The binder covers a patch of helix and loop on the ribosomal protein S18-alanine N-acetyltransferase from Ruoffia, where aromatic side chains and prolines lie among charged and polar residues. The structures and binding effects described here all come from prediction, and none is an experimental result.

Target sequence: MDRIRPIIDDEPLWSRSDQSFSLRLAKAEDVPLFIELENDAYKGFHAWTQQDFEHDWFRNPYCVYILVEDTTDKEVVAMISGRFLAKGAHISHLLVREKYQNQRLGSKLLDLWIRLAEIEEVPIITLEVRESNTIAQNLYYGQNFKKHGIKENYYSDNKETAFLLKREMPNA

Starting design, a 65-residue minibinder: SQLLEELIRAIARLVERAPEQIRYRLAQAAETGGDPEAVVASVVRELPEAIAEQIRQYREEAAEQ

The two are predicted to dock like this:
Amino acid sequence: MDRIRPIIDDEPLWSRSDQSFSLRLAKAEDVPLFIELENDAYKGFHAWTQQDFEHDWFRNPYCVYILVEDTTDKEVVAMISGRFLAKGAHISHLLVREKYQNQRLGSKLLDLWIRLAEIEEVPIITLEVRESNTIAQNLYYGQNFKKHGIKENYYSDNKETAFLLKREMPNA
Amino acid sequence: SQLLEELIRAIARLVERAPEQIRYRLAQAAETGGDPEAVVASVVRELPEAIAEQIRQYREEAAEQ
């Protein structure tokens, strides 16, 4: 955790075509934005409520929220969030606004999370993903995540099954 | 010990976030007509509970070693 902030602050701009993006850690004033990002990315499908994001931000001492900004207007366009413990790093959200999808921001954020997990020397990365979200599943499988279970009726909005994925870290 | 250092850091982060939580909930209460005294009381009540949860986790992890 203590090593994450300098890494994010020192991350060079991410560029694609004539757009560039910068990274930063979230602050308390960003908390209302998290549900807006989820709404935009999933067109109204929600894993978490506003209260879930508030609880996680204010009550989870291990939480990490990394935001991607378009450098032109400082709009937050993507986020990866979760928690880092010695036992493992869990991804709670990987969100990219609809307008910015298909620009590899999701894969770059996942690569960043894996790099942070290596630096923090955690043994495992875990996450849940919707059964119907085959695009995200294939992104994770391409980065050596493997399915290790399911949870039925997991997502409160539509009771969809979650696939449980894990990535064992080789240096653990 | 490293477990104790992790506990202390976790408690410090929870304490650092309490003023932010109060400010956040007061802004919501102002918007919805909620009682500011009840908001502050809720944060004051919740913080010891959050710390106790971290202490329970620490005790469980220490017992496993």
């Amino acid at each position: 955790m203590d090593r994450i902030r300098p890494i994010i602050d020192d991350e060079p701009l991410w560029s694609r075509s004539d757009q560039s993006f910068s990274l930063r850690l979230a602050k308390a004033e960003d908390v209302p934005l998290f549900i807006e990002l989820e709404n935009d990315a999933y067109k109204g499908f929600h894993a978490w409520t506003q209260q879930d994001f508030e609880h996680d931000w204010f009550r989870n001492p291990y939480c990490v929220y990394i935001l991607v900004e378009d450098t032109t207007d400082k709009e937050v366009v993507a986020m990866i969030s979760g928690r880092f413990l010695a036992k493992g790093a869990h991804i709670s959200h990987l969100l990219v606004r609809e307008k910015y999808q298909n620009q590899r921001l999701g894969s770059k954020l996942l690569d960043l999370w894996i790099r942070l997990a290596e630096i923090e020397e955690v043994p495992i990365i875990t996450l849940e993903v919707r059964e119907s979200n085959t695009i995200a599943q294939n992104l994770y499988y391409g980065q050596n995540f493997k399915k290790h279970g399911i949870k039925e009726n997991y997502y409160s909005d539509n009771k969809e099954t979650a696939f449980l994925l894990k990535r064992e870290m080789p240096n653990a | 010990s490293q477990l104790l250092e992790e506990l202390i850091r976790a408690i410090a982060r929870l304490v650092e976030r309490a003023p932010e939580q109060i400010r956040y909930r007061l802004a919501q209460a102002a918007e919805t007509g909620g009682d500011p005294e009840a908001v502050v009381a809720s944060v004051v009540r919740e913080l010891p509970e959050a710390i106790a949860e971290q202490i329970r986790q620490y005790r469980e992890e220490a017992a496993e070693q």

The binder's first helix supplies most of the starting interface. Its Ala10, Arg13 and Leu14 gather around target Pro61, its Arg17 and Gln21 meet target Trp57 and Phe58, and its Tyr24 lies among target Val31, Pro32, Glu54 and Phe58. From the second helix, binder Ala50 touches target Arg59, and binder Gln54 hydrogen-bonds to target Tyr62.

Every edit is in the binder. Each mutant is built from, and compared with, the best design so far, the incumbent.

## Gln2 to Arg, Glu61 to Asp

Changing Gln2 to Arg and Glu61 to Asp gives a mutant that outperforms the starting design in silico. Gln2 has no lasting partner, whereas Arg2 rests against target Ala86 and hydrogen-bonds to the backbone of target Glu120. On the second helix, Asp61 turns a glancing contact with target Lys87 into a salt bridge. Either edit could be responsible, and both pass into the new incumbent.

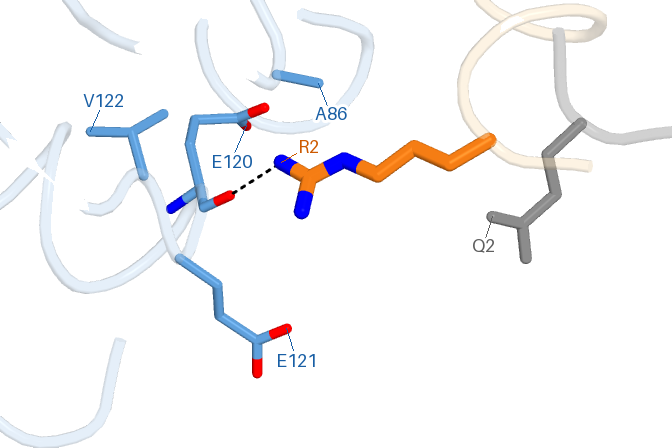
Gln2 to Arg, with the old side chain gray, the new one orange, and target Ala86, Glu120, Glu121 and Val122 blue. The close-ups each come from a single predicted structure, whose polar contacts are dashed; a bond that most other predictions lack is treated as absent in the text.

## Glu6 to Leu, Arg9 to Lys

With Glu6 to Leu and Arg9 to Lys on the first helix, predicted binding is weaker. Glu6 lies against target Tyr62, Leu85 and Ala86 and hydrogen-bonds to the Ala86 backbone. Leucine's side chain cannot make that bond and only grazes Tyr62 and Ala86. Lys9 gains a salt bridge to target Asp2, but binder Arg2 loses its contacts, and the losses appear to outweigh the gain.

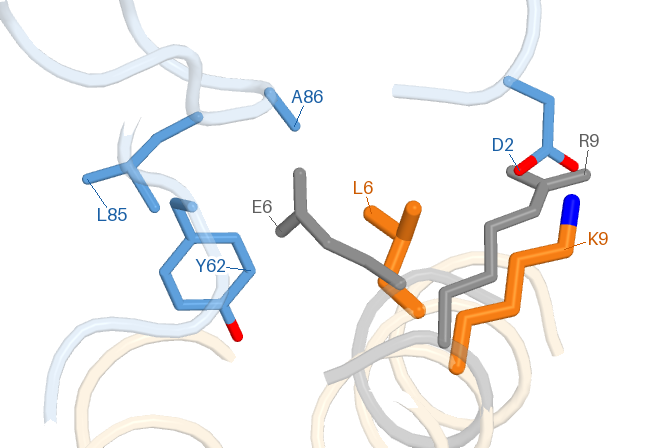
Glu6 to Leu and Arg9 to Lys, with target Asp2, Tyr62, Leu85 and Ala86.

## Ala10 to Phe, Gln21 to Tyr

The mutant combining Ala10 to Phe and Gln21 to Tyr ranks far lower. Ala10 fits against target Pro61 and Tyr62, while Phe10 meets target Arg59 instead, in a shifted pose. Tyr21 keeps the contact with target Phe58, but binder Arg2 loses its partners and binder Glu6 leaves target Tyr62. Position 10 may have no room for a ring, though the paired edits leave the cause open.

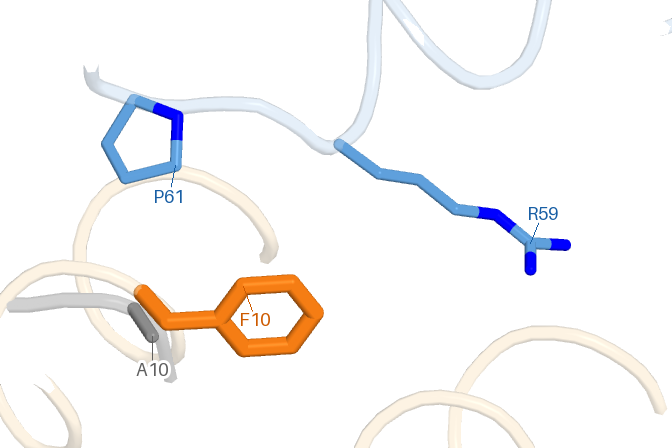
Ala10 to Phe near target Arg59 and Pro61, with the old binder laid onto the new pose.

## Arg13 to Val

Arg13 to Val leaves predicted binding about the same. Both side chains lean on target Pro61, suggesting that a short hydrocarbon can stand in for arginine's aliphatic stem here. The incumbent keeps Arg13.

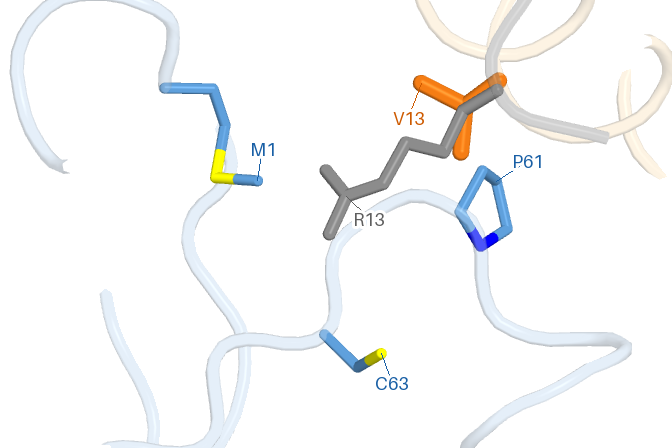
Arg13 to Val, with target Met1, Pro61 and Cys63.

## Leu14 to Phe, Ala50 to Ser

For Leu14 to Phe with Ala50 to Ser, the predicted effect is strongly negative. Phe14 touches target Arg59 and Pro61 just as leucine does, and Ser50 replaces alanine's packing against Arg59 with a hydrogen bond. These contacts do not explain so large a drop, and neither edit is kept.

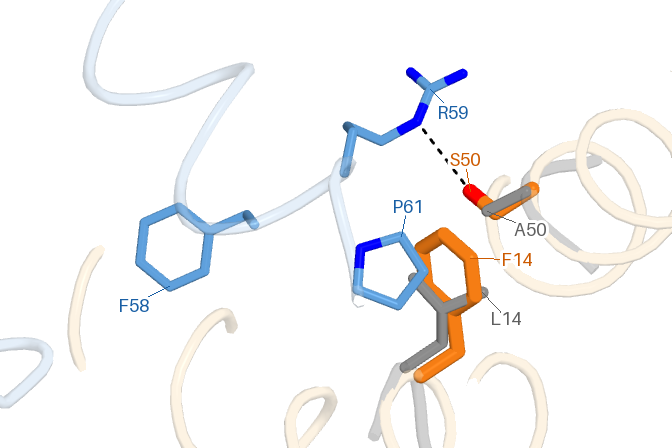
Leu14 to Phe and Ala50 to Ser, with target Phe58, Arg59 and Pro61.

## Gln21 to Asn

On its own, Gln21 to Asn underperforms in silico. The shorter amide still reaches target Phe58, so the differences lie elsewhere. Binder Tyr24 picks up target Ala28 but loses its hydrogen bond to target Gln50, binder Arg2 loses its bond to the target Glu120 backbone, and binder Glu6 no longer nestles against target Ala86. A small readjustment along the first helix may account for the cost.

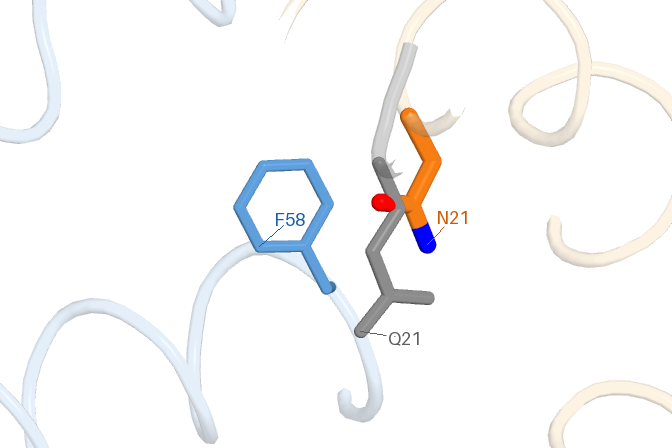
Gln21 to Asn beside target Phe58.

## Asp61 to Thr

The predicted effect of Asp61 to Thr is roughly neutral. The salt bridge with target Lys87 gives way to a marginal contact, so that bridge seems to contribute little. Asp61 stays in the incumbent.

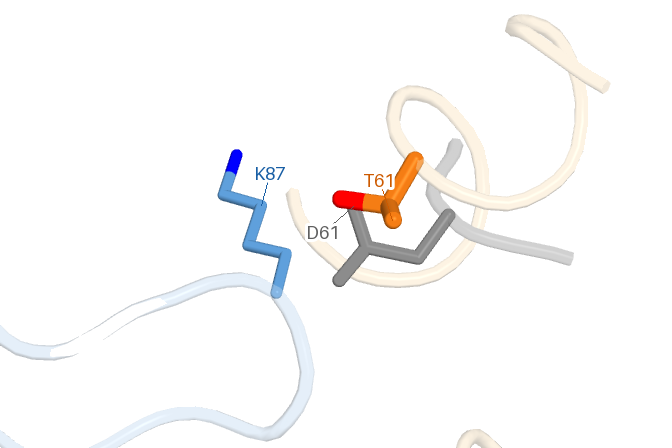
Asp61 to Thr beside target Lys87.

## Glu46 to Trp, Asp61 to Thr

Pairing Glu46 to Trp with Asp61 to Thr makes predicted binding much weaker. Glu46 has no stable target contact, but Trp46 settles against target Arg59, which loses its packing with binder Ala50 and its salt bridge with binder Glu53. Thr61 is out of contact. New interactions of binder Glu20 with target Trp57 and binder Arg25 with target Glu54 do not compensate. Since Thr61 alone is neutral, the tryptophan is the likely cause, perhaps by crowding out the arginine's partners.

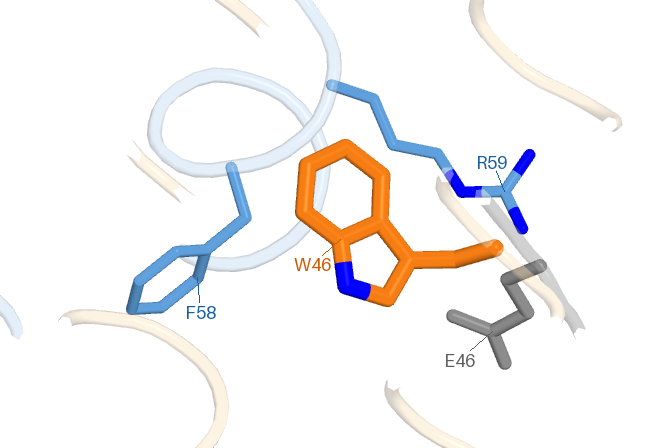
Glu46 to Trp, with target Phe58 and Arg59.

## Glu53 to Asp

Shortening Glu53 to Asp produces a mutant that ranks about level with the incumbent. This second-helix position keeps its charge but loses the salt bridge to target Arg59, which is apparently dispensable. Glu53 is retained.

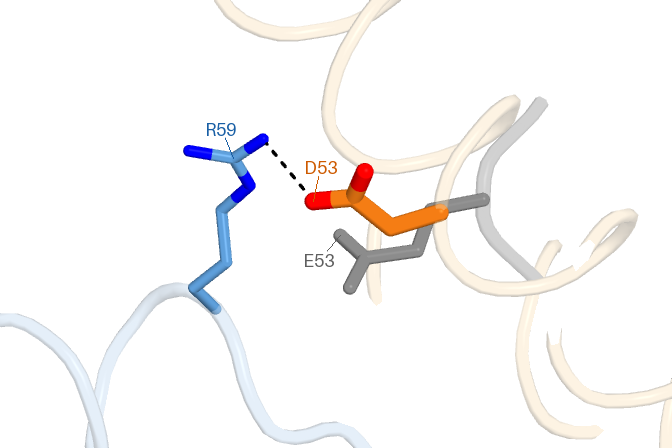
Glu53 to Asp, with target Arg59.

## Gln21 to Asn, Ala50 to Asp

Together, Gln21 to Asn and Ala50 to Asp give stronger predicted binding. Asn21 stays against target Phe58, while Asp50 preserves the packing against target Arg59 and adds a salt bridge. Binder Glu46 now also lies against that arginine and pairs with its charge, as binder Glu53 lets go. Binder Arg2 gains a hydrogen bond to the backbone of target Glu121.

Because Asn21 alone ranks lower in the same background, the gain points to Asp50, probably through placing a carboxylate close to the guanidinium group. Both edits are carried forward.

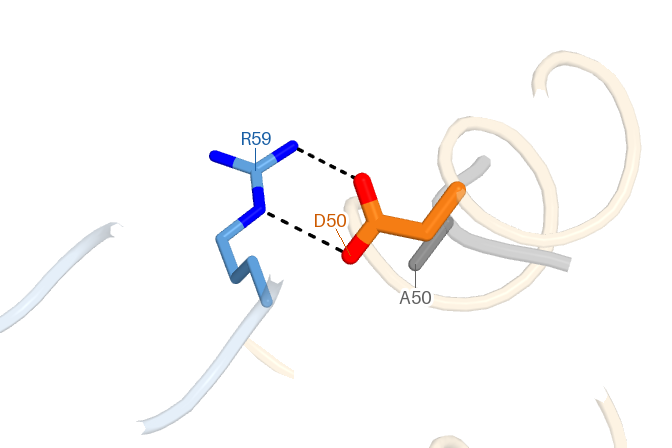
Ala50 to Asp beside target Arg59.

## Val44 to Leu

The Val44 to Leu mutant ranks far lower, and its position on the target cannot be reliably predicted. Val44, on the second helix, has no persistent target contact, so the interface offers no direct explanation. The larger side chain might disturb the binder's own packing.

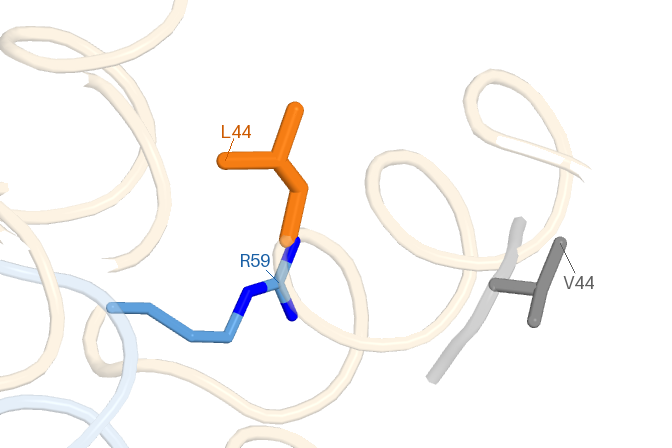
Val44 to Leu and target Arg59, with the mutant laid onto the incumbent's pose.

## Arg17 to Ile

Changing Arg17 to Ile has a large negative predicted effect and leaves the binding mode uncertain. Arg17 lies along target Trp57 and hydrogen-bonds to its backbone. Isoleucine has neither the reach nor a side-chain donor, so the edit plausibly removes an anchor.

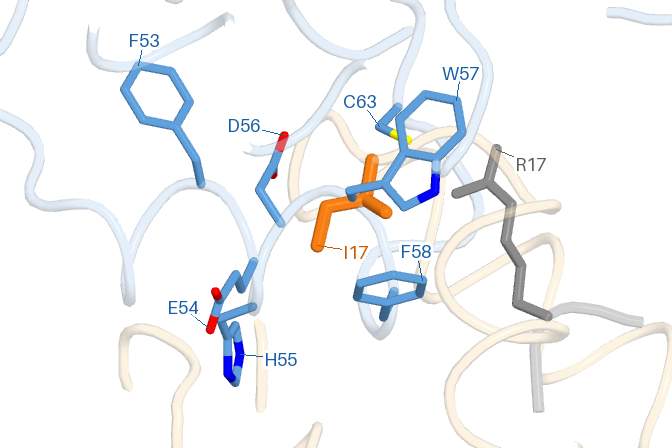
Arg17 to Ile laid onto the incumbent's pose, with target residues including Glu54, Trp57 and Phe58.

## Ala10 to Gly, Arg13 to Gln

With Ala10 to Gly and Arg13 to Gln, the binder underperforms badly in silico and has no dependable placement. In the incumbent both residues touch target Pro61, and Ala10 also meets target Tyr62. Glycine removes the methyl group and tends to destabilize helices. The tolerance of valine at position 13 makes glycine the likelier cause, but glutamine is not tested alone.

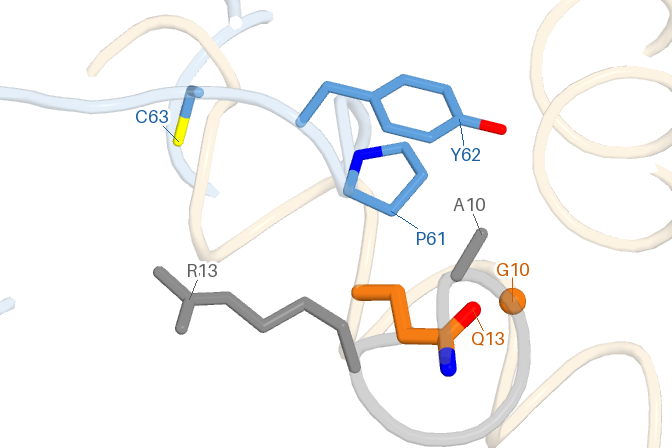
Ala10 to Gly and Arg13 to Gln laid onto the incumbent's pose, with target Pro61, Tyr62 and Cys63.

## Pro48 to Val

The Pro48 to Val mutant ranks higher and becomes the incumbent. Neither residue holds a contact with the target. Elsewhere, binder Arg2 loses its bond to target Glu121, and binder Glu6 its packing against target Leu85 and Ala86, so contacts do not explain the gain. Replacing proline restores a backbone NH, which may steady the second helix.

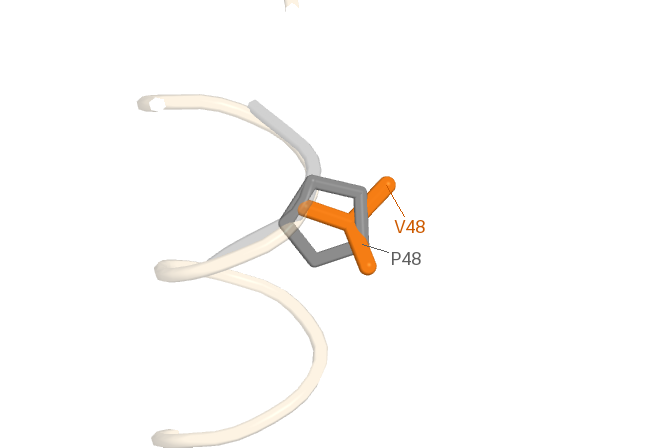
Pro48 to Val, with no target residue near enough to draw.

## Arg2 to Val, Asp50 to Ser

After Arg2 to Val and Asp50 to Ser, predicted binding is far weaker. Val2 only brushes target Ala86, and Ser50 gives up the salt bridge and most of the contact with target Arg59. Binder Tyr24 also stops packing against target Glu54. Binder Glu20 and Tyr24 gain contacts with target Ala28, as does binder Gln54 with target Pro61, without making up the difference. The result fits an important role for Asp50, although Val2 may share the blame.

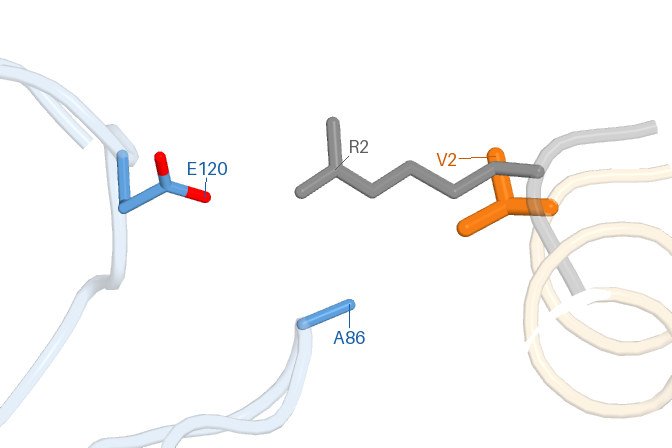
Arg2 to Val, with target Ala86 and Glu120.

## Arg13 to Val, Glu37 to Ala

Arg13 to Val with Glu37 to Ala performs much like the incumbent in silico. Val13 keeps the contact with target Pro61 but lacks the hydrogen bond that Arg13 now makes to the backbone of target Cys63. Position 37 engages the target in neither form, and binder Glu6 regains target Leu85. The arginine again looks replaceable, but neither edit is adopted.

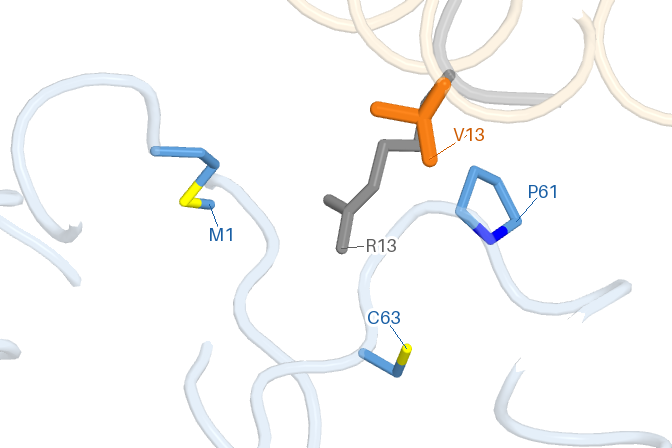
Arg13 to Val among target Met1, Pro61 and Cys63.

## Ala38 to Glu

Ala38 to Glu makes essentially no difference to predicted binding. Neither side chain at this second-helix position has a steady target partner. Binder Glu6 recovers its packing against target Leu85 and Ala86 with no evident benefit, and the incumbent stands.

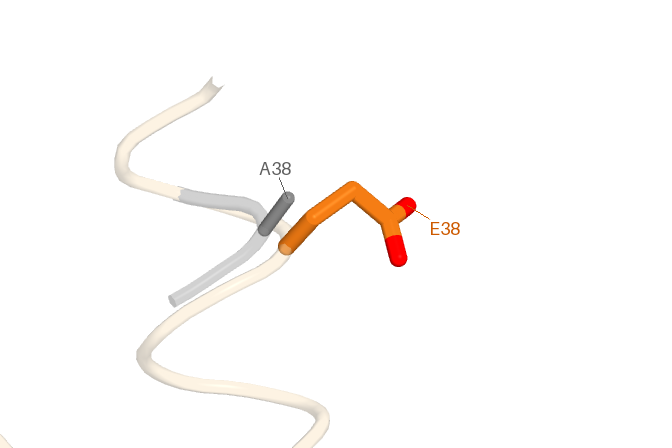
Ala38 to Glu, with no target residue close enough to show.

## The final design

The best design is the Pro48 to Val mutant, which also carries Gln2 to Arg, Gln21 to Asn, Ala50 to Asp and Glu61 to Asp. It ranks far higher than the start, and its interface is predicted with confidence.

Final sequence: SRLLEELIRAIARLVERAPENIRYRLAQAAETGGDPEAVVASVVRELVEDIAEQIRQYREDAAEQ

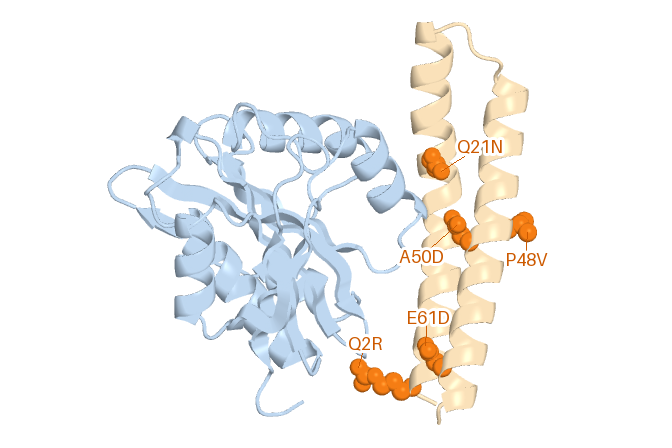
The final complex, with the target pale blue, the binder pale orange, and side chains that differ from the start as orange spheres.

## What this target wants

The predictions favor a first helix that fits closely over target Pro61 and Tyr62, with a small alanine at binder position 10 and leucine at 14, while 13 accepts arginine or valine. They favor side chains that hydrogen-bond to the target backbone, most clearly binder Arg17 at target Trp57 and probably binder Glu6 at target Ala86, where binder Arg2 may also help. Binder Tyr24 offers a ring to target Val31, Pro32 and Phe58 and hydrogen bonds to target Gln50 and Glu54, although no mutant tests it.

On the second helix, the predictions favor aspartate at position 50 facing target Arg59, joined in the final model by binder Glu46 and Glu49. The salt bridges from binder positions 53 and 61 appear optional. Positions without target contacts matter too, with valine preferred over leucine at 44 and over proline at 48.

The predictions argue against isoleucine at binder position 17, tryptophan at 46, and asparagine at 21 as a lone edit. On the weaker evidence of paired edits, they also disfavor leucine at 6, glycine at 10, phenylalanine at 10 or 14, and serine at 50.